The target is a GRAM domain-containing protein from Bacillales, or possibly just one domain of it. The binder is a helical minibinder of 77 residues.

Target sequence: MKLKRNESIVQENIAANLFRGREGVGGKLTITSERLYFQPHSHNNQTQPLELHLNDITAVEKRNTLFVIPNGMKIKMHNGQEHKFVVWKRAEIIGMIQDTKMKQKMTVIIKTR

Starting binder: DEEEEDDEELERLLEEFLKFVDPDEARRARRLVRRMKEAGLKEELKELRMILQGGRDDREKGVAFLKQFIRYPEAAQ

Folding the sequences together gives this model.
């Protein structure tokens, strides 16, 4: 991925699975100051990255898989789309996303240096 | 039919990961999947297949998931 001029990495190389259609797509998730970026591994049928801008995310929710396994999260977008992931250490990952979104909002509200 | 193909793929994926768990865990995993099929838990079986499919490049994560899968359903009963 190519970072924008004022974009910084919060966490990279997060192992993640994306539920895409009927396929479970393994890949790597990166959290930046502006977006979530998911790069599928090359062996998948579809390898196009998924890019979710933090400004477009309305909610990040815990989602158990198979009813009870606490390894999933769901990302809701302003346009009504939802993206379902399996991640490890999901509380940590959700916290990073929410914290990054809060910092982004504060920058908009409070004049940055 | 599509369900039979999905079940066959699930079984193939399952066996790839079960090589890395002990025989008792492997038997429990197979039994649980069989019970899910007999109970008609189609959406759950699709979800399991998709999780294992996505974990093919990260064997350690896939195995860790299966160990949770074996424990959680039985603990809930």
């Amino acid at each position: 991925m190519k970072l924008k001029r004022n974009e910084s990495i919060v966490q990279e190389n997060i192992a993640a699975n994306l539920f895409r259609g009927r396929e479970g797509v393994g890949g790597k998730l990166t959290i930046t100051s502006e977006r979530l970026y998911f790069q599928p591994h090359s062996h998948n049928n579809q390898t196009q990255p998924l890019e979710l801008h933090l400004n477009d995310i309305t909610a990040v929710e815990k989602r158990n898989t198979l009813f009870v396994i606490p390894n999933g999260m769901k990302i809701k977008m302003h346009n009504g789309q939802e993206h379902k992931f399996v991640v490890w250490k999901r509380a940590e990952i959700i916290g990073m996303i929410q914290d990054t979104k809060m910092k982004q909002k504060m920058t908009v509200i409070i004049k940055t240096r | 039919d599509e369900e039979e193909e999905d079940d066959e793929e699930l079984e193939r994926l399952l066996e790839e990961f079960l090589k890395f768990v002990d025989p008792d865990e492997a038997r429990r995993a197979r039994r649980l999947v069989r019970r899910m099929k007999e109970a008609g838990l189609k959406e759950e079986l699709k979800e399991l297949r998709m999780i294992l499919q996505g974990g093919r490049d990260d064997r350690e994560k896939g195995v860790a998931f299966l160990k949770q899968f074996i424990r959680y359903p039985e603990a809930a009963q």

The site spans the target's strands, including Ala15 to Asn17, Phe19 and Val86, and nearby loops carrying Arg22, His41, His43, Thr65 to Asn71 and Trp88. The binder meets it mainly through helices 3 and 4. Each variant edits the best binder so far, called the reference. All structures are computed, and every effect on binding is a judgment drawn from the modelled interface, not a measurement.

## Arg49 and Asp57

What does R49M + D57I do? The binder's Arg49 hydrogen-bonds to the backbone of target Arg22, while Asp57 lies against target His41 and hydrogen-bonds to His43.

Predicted affinity decreases, and the variant has no reliable placement on the target. Both hydrophobic replacements give up side-chain hydrogen bonding, but either could be responsible.

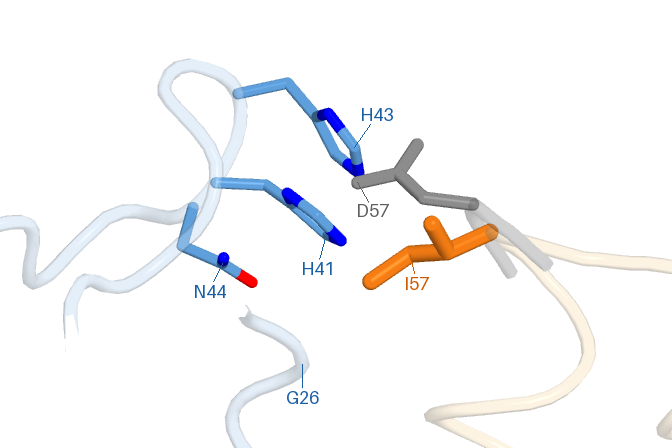
D57I near target Gly26, His41, His43 and Asn44, with the old side chain gray, the new one orange and target residues blue. These views use one predicted model apiece and draw its polar contacts as dashes; the description keeps to bonds found in a majority of the models.

## Glu47 and Asp57

How does E47I + D57N fare? The binder's Glu47 forms a salt bridge with target Arg63, hydrogen-bonds to the Leu66 backbone and rests on Phe19, Thr65 and Leu66. Asp57 sits by the target's histidines.

The variant ranks worse, with an uncertain binding mode. Isoleucine cannot make glutamate's polar bonds, a plausible cost, though the second edit may contribute.

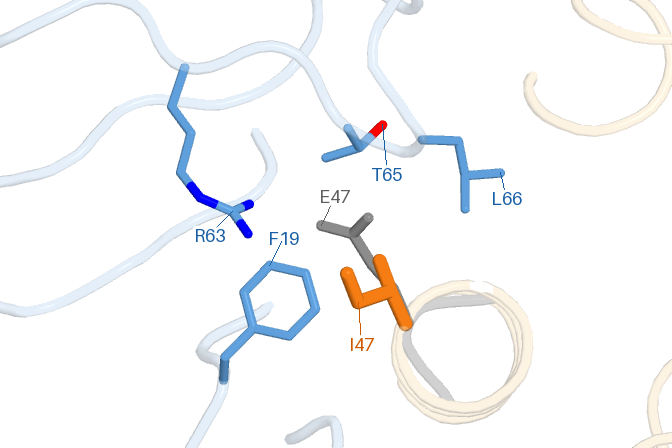
E47I with target Phe19, Arg63, Thr65 and Leu66, the variant overlaid on the earlier design's pose.

## Ala64

Does A64I matter? The binder's Ala64, on helix 4, has no consistent contact with the target.

The edit is predicted to be neutral. Isoleucine makes no lasting contact either, so its extra bulk seems to have nothing to bury against here.

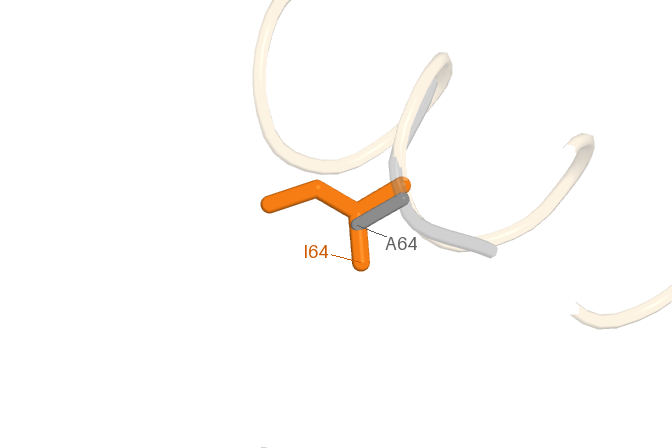
A64I, with no target residue near enough to draw.

## Tyr72

What happens when Y72F removes a hydroxyl? The binder's Tyr72 lies in a loop against target Val68, Ile69 and Pro70.

The variant scores level with the reference. Phenylalanine touches the same residues, suggesting that the ring supplies this hydrophobic contact.

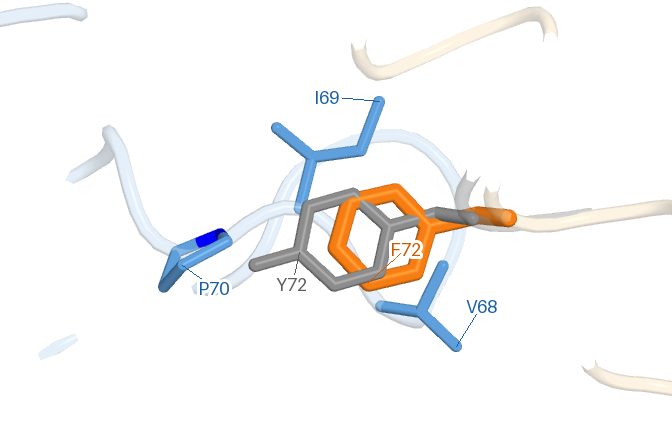
Y72F beside target Val68, Ile69 and Pro70.

## Lys61

How does the charge reversal K61E play out? The binder's Lys61, on helix 4, rests on target Ala15 and Trp88.

It is predicted to be tolerated. Glutamate keeps those contacts, and binder Asp58 gains a salt bridge to target Lys28, without a net benefit. The sign of the charge at 61 appears to matter little.

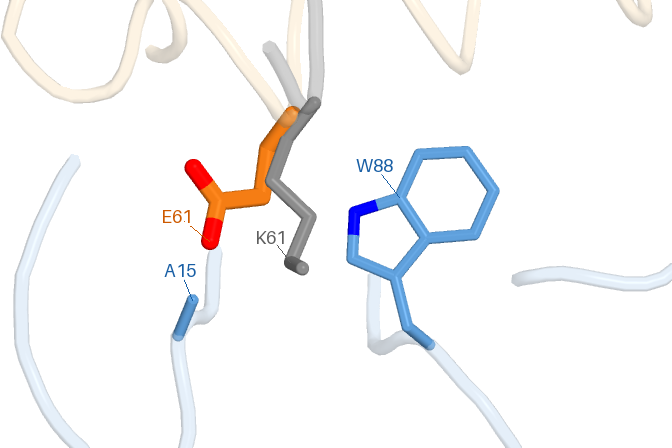
K61E beside target Ala15 and Trp88.

## Arg56 and Asp58

What about R56N + D58L? The binder's Arg56 has no stable target contact, and Asp58 only grazes target Ala15.

The pair is predicted to be deleterious, and the complex cannot be modelled with confidence. The sparse original contacts do not explain this. The edits might disturb the turn between helices 3 and 4.

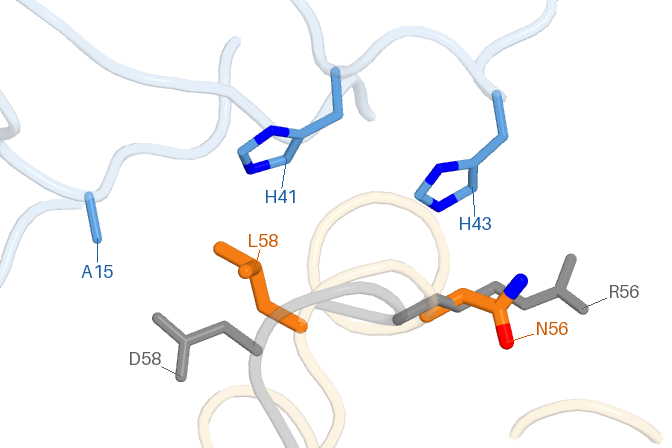
D58L and R56N with target Ala15, His41 and His43.

## Glu2 and Phe65

Does E2D + F65Y change anything? The binder's Glu2 makes a salt bridge with target Arg22, and Phe65 leans on target Leu66 and Ile69.

Predicted affinity holds steady. The shorter Asp2 hardly reaches Arg22, while Tyr65 keeps the ring's contacts, hydrogen-bonds to target Thr65 and touches Asn71. Gain and loss may cancel, or both may be minor.

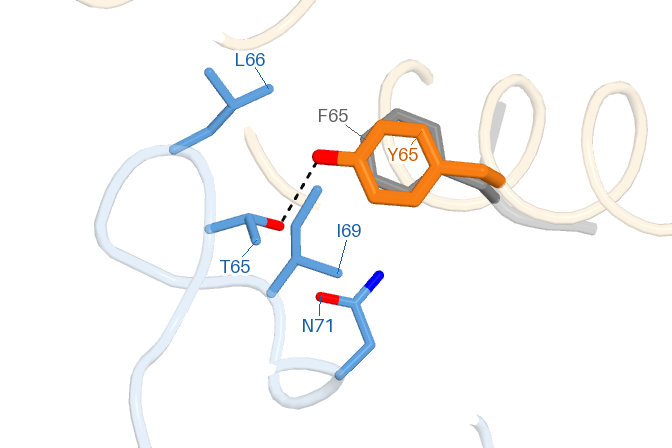
F65Y among target Thr65, Leu66, Ile69 and Asn71.

## Lys61 again

What does K61F do in place of the lysine that touches target Ala15 and Trp88?

Predicted affinity increases sharply, and this variant becomes the reference. Phe61 keeps both contacts and extends to target Ala16, Asn17 and Val86, while binder Ile51 also reaches Val86. A broad, nonpolar ring probably covers this largely hydrophobic patch better than flexible, charged lysine or glutamate.

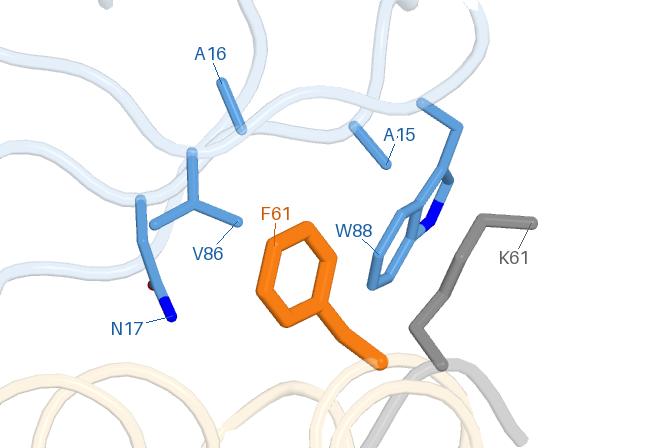
K61F with target Ala15, Ala16, Asn17, Val86 and Trp88.

## Glu47

What follows from E47G? On helix 3, the binder's Glu47 links target Arg63 and the Leu66 backbone while lying against Phe19, Thr65 and Leu66.

The variant scores far below the reference. Gly47 only brushes Phe19 and Leu66, and both polar bonds are gone. Glycine also tends to destabilize helices, but isoleucine appeared in a lower-ranked variant too, so the glutamate's own interactions likely matter.

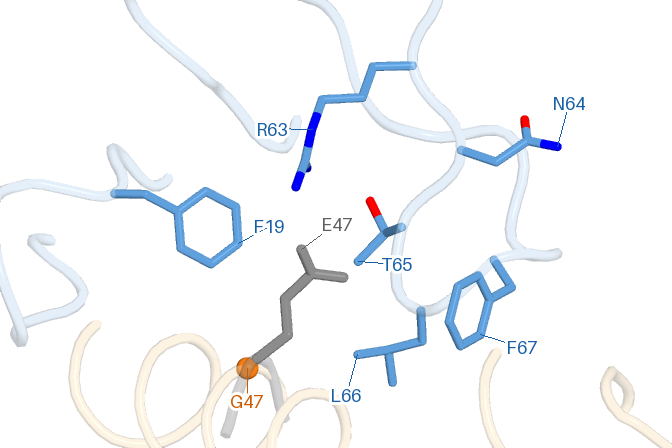
E47G with target Phe19 and Arg63 through Phe67.

## Glu44 and Ala64

How does E44Q + A64I compare? In the current reference, the binder's Glu44 touches target Leu66, and Ala64 now touches target Trp88.

This variant ranks much better and becomes the reference, carrying both edits forward with K61F. Gln44 contacts both Leu66 and Phe67, and Ile64 rests on Trp88. An uncharged amide may suit that greasy loop better than a carboxylate, and isoleucine offers the tryptophan more surface. A64I was neutral earlier, but without Phe61 or contact with Trp88, so the credit cannot be assigned.

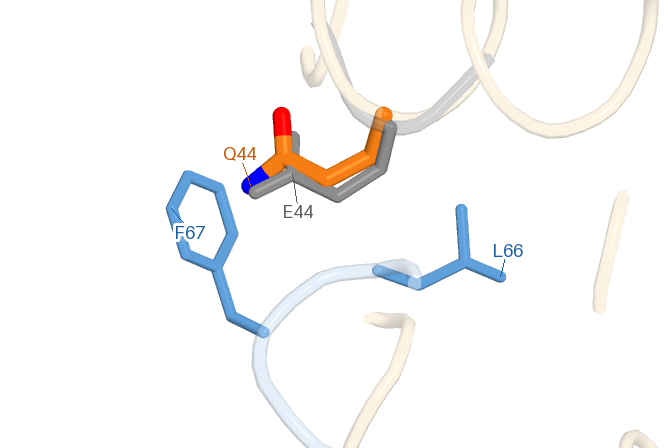
E44Q beside target Leu66 and Phe67.

## Asp6 and Ile51

What is the effect of D6E + I51V? The binder's Asp6 pairs with target Arg22. Ile51 touches target Phe19, Thr65 and Val86, and its backbone hydrogen-bonds to Asn17.

The combination is predicted to be neutral. Glu6 retains the salt bridge. Val51 keeps Phe19 and the backbone bond but loses Thr65 and Val86, which suggests those outer contacts are dispensable.

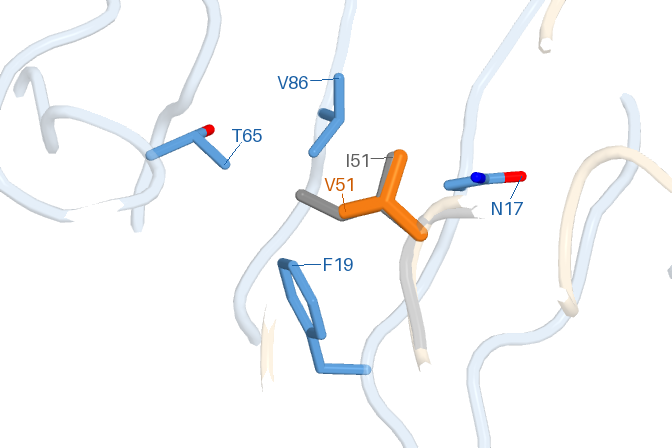
I51V with target Asn17, Phe19, Thr65 and Val86.

## Phe61

What happens with F61L? The binder's Phe61 spans target Ala15, Ala16, Asn17, Val86 and Trp88.

Predicted affinity decreases. Leucine only skims Ala15, Ala16 and Trp88, and binder Phe65 also loses touch with target Asn71 and Trp88. Being hydrophobic is apparently not enough: the ring's size and flat shape seem to count.

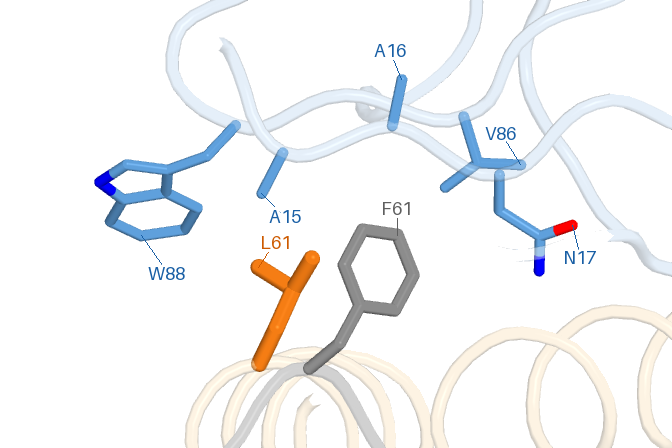
F61L with target Ala15, Ala16, Asn17, Val86 and Trp88.

## Asp6 and Leu41

Does D6E + L41K shift the ranking? The binder's Asp6 bridges to target Arg22, while Leu41 sits in a loop without regular target contact.

The variant ranks alongside the reference. Glu6 preserves the bridge and Lys41 stays clear of the target, which may be why so large a chemical change passes unnoticed.

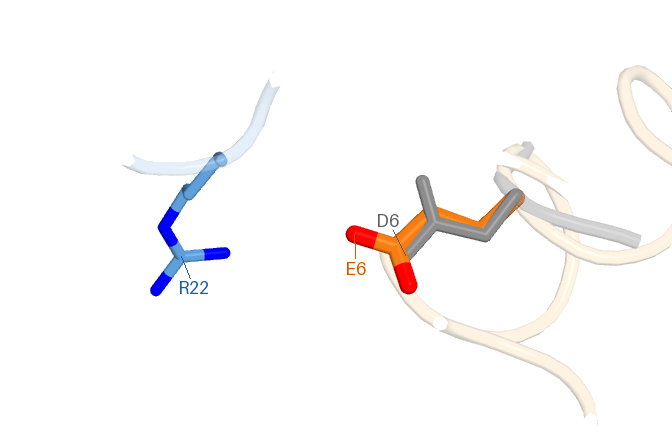
D6E beside target Arg22.

## Gln44 and Lys46

How does Q44I + K46P fare on helix 3? The binder's Gln44 lies on target Leu66 and Phe67, and Lys46 sits near the similarly charged target Arg22.

The pair is predicted to be severely damaging, leaving no trustworthy model of the complex. Proline lacks the backbone hydrogen a helix needs and could distort this one, though Q44I is not tested separately.

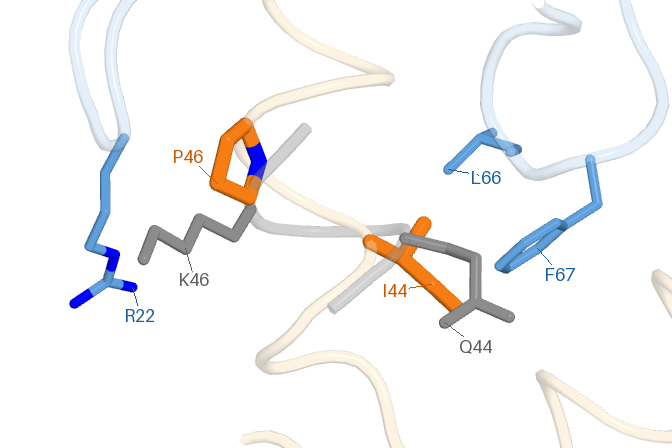
Q44I and K46P with target Arg22, Leu66 and Phe67.

## Asp57

What does D57G do? The binder's Asp57, in the loop after helix 3, touches target His41 and His43.

Predicted affinity is essentially unchanged, although glycine makes only faint contact with His43. The aspartate seems unnecessary in this reference. The earlier setbacks involving position 57 may stem from the accompanying edits, or from how isoleucine and asparagine fit the loop.

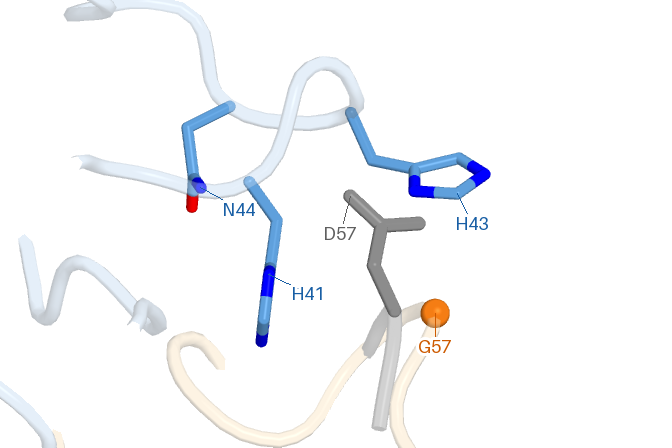
D57G near target His41, His43 and Asn44.

## Asp6 and Val21

What comes of D6E + V21I? The binder's Asp6 pairs with target Arg22, and its loop residue Val21 makes no sustained target contact.

The variant scores about the same as the reference. The salt bridge survives and Ile21 stays off the interface, consistent with two mild substitutions.

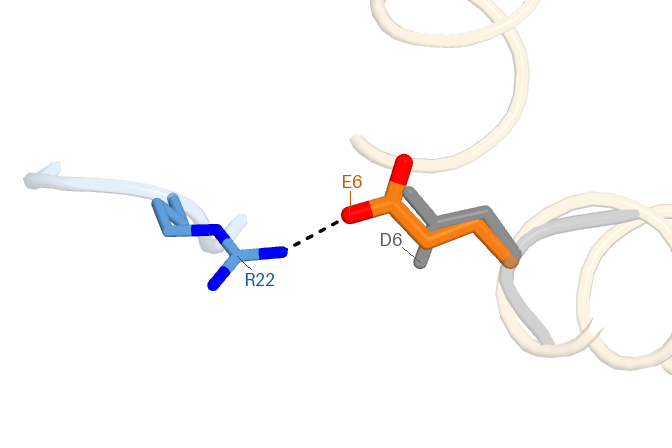
D6E with target Arg22.

## Phe61 and Phe69

How does F61Y + F69L compare? The binder's Phe61 covers the patch around target Ala15, Val86 and Trp88, while Phe69 lies on target Leu66 and Ile69.

It ranks far worse. Tyr61 retains the ring's contacts and adds a hydrogen bond to the Val86 backbone, while Leu69 keeps Ile69 but loses Leu66. Burying a hydroxyl may be costly, or the smaller residue at 69 may leave a gap. Either way, an added hydrogen bond does not guarantee a higher rank.

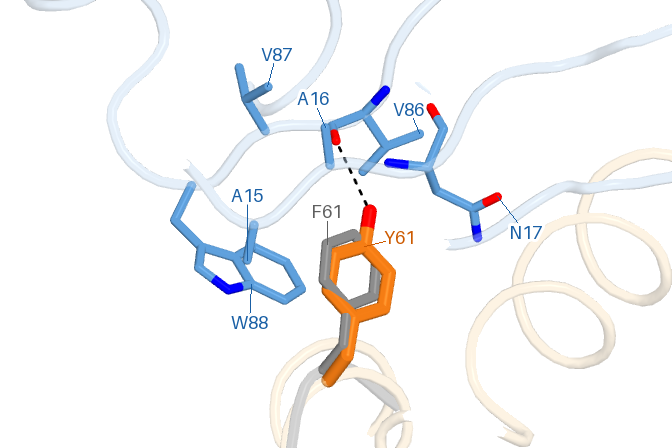
F61Y with target Ala15 to Asn17 and Val86 to Trp88.

## Asp6

What does D6E do alone to the binder's salt bridge with target Arg22?

The edit is predicted to be neutral. Glutamate makes the same bridge, as in the paired variants, so either acid appears to serve.

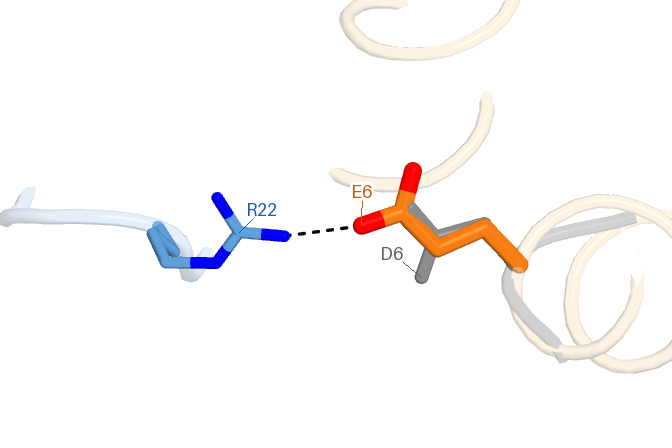
D6E next to target Arg22.

## What this target wants

The best design carries E44Q + K61F + A64I. It ranks far above the start and has a confidently predicted interface.

Final binder: DEEEEDDEELERLLEEFLKFVDPDEARRARRLVRRMKEAGLKEQLKELRMILQGGRDDREFGVIFLKQFIRYPEAAQ

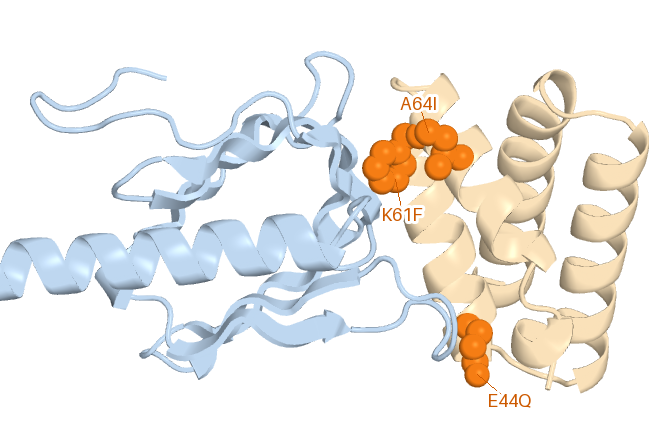
The final complex, with the target pale blue, the binder pale orange and side chains that differ from the start as orange spheres.

The predictions most clearly favor phenylalanine at binder position 61, covering the target's Ala15, Val86 and Trp88 patch, and glutamate at 47, engaging target Arg63 and the Leu66 backbone. They also favor Gln44 and Ile64 together, against the target's Leu66 and Phe67 loop and Trp88 respectively.

Around these, binder aromatics at 65, 69 and 72 line the target's Leu66 to Asn71 stretch, with either phenylalanine or tyrosine tolerated at 65 and 72. Binder Met50 and Ile51 cover target Phe19, and the backbone of binder Gly54 bonds to the target's strand at Gly24 and Gly26, although positions 50 and 54 are untested. There is latitude for either acid at binder position 6, valine at 51 and glycine at 57.

The predictions argue against leucine or a charged side chain at 61, and against stripping the side chain from 47. With less certainty, because the edits came in pairs, they discourage proline within helix 3, tyrosine at 61 combined with leucine at 69, and the polar-to-hydrophobic swaps tried at 44, 47, 49, 57 and 58.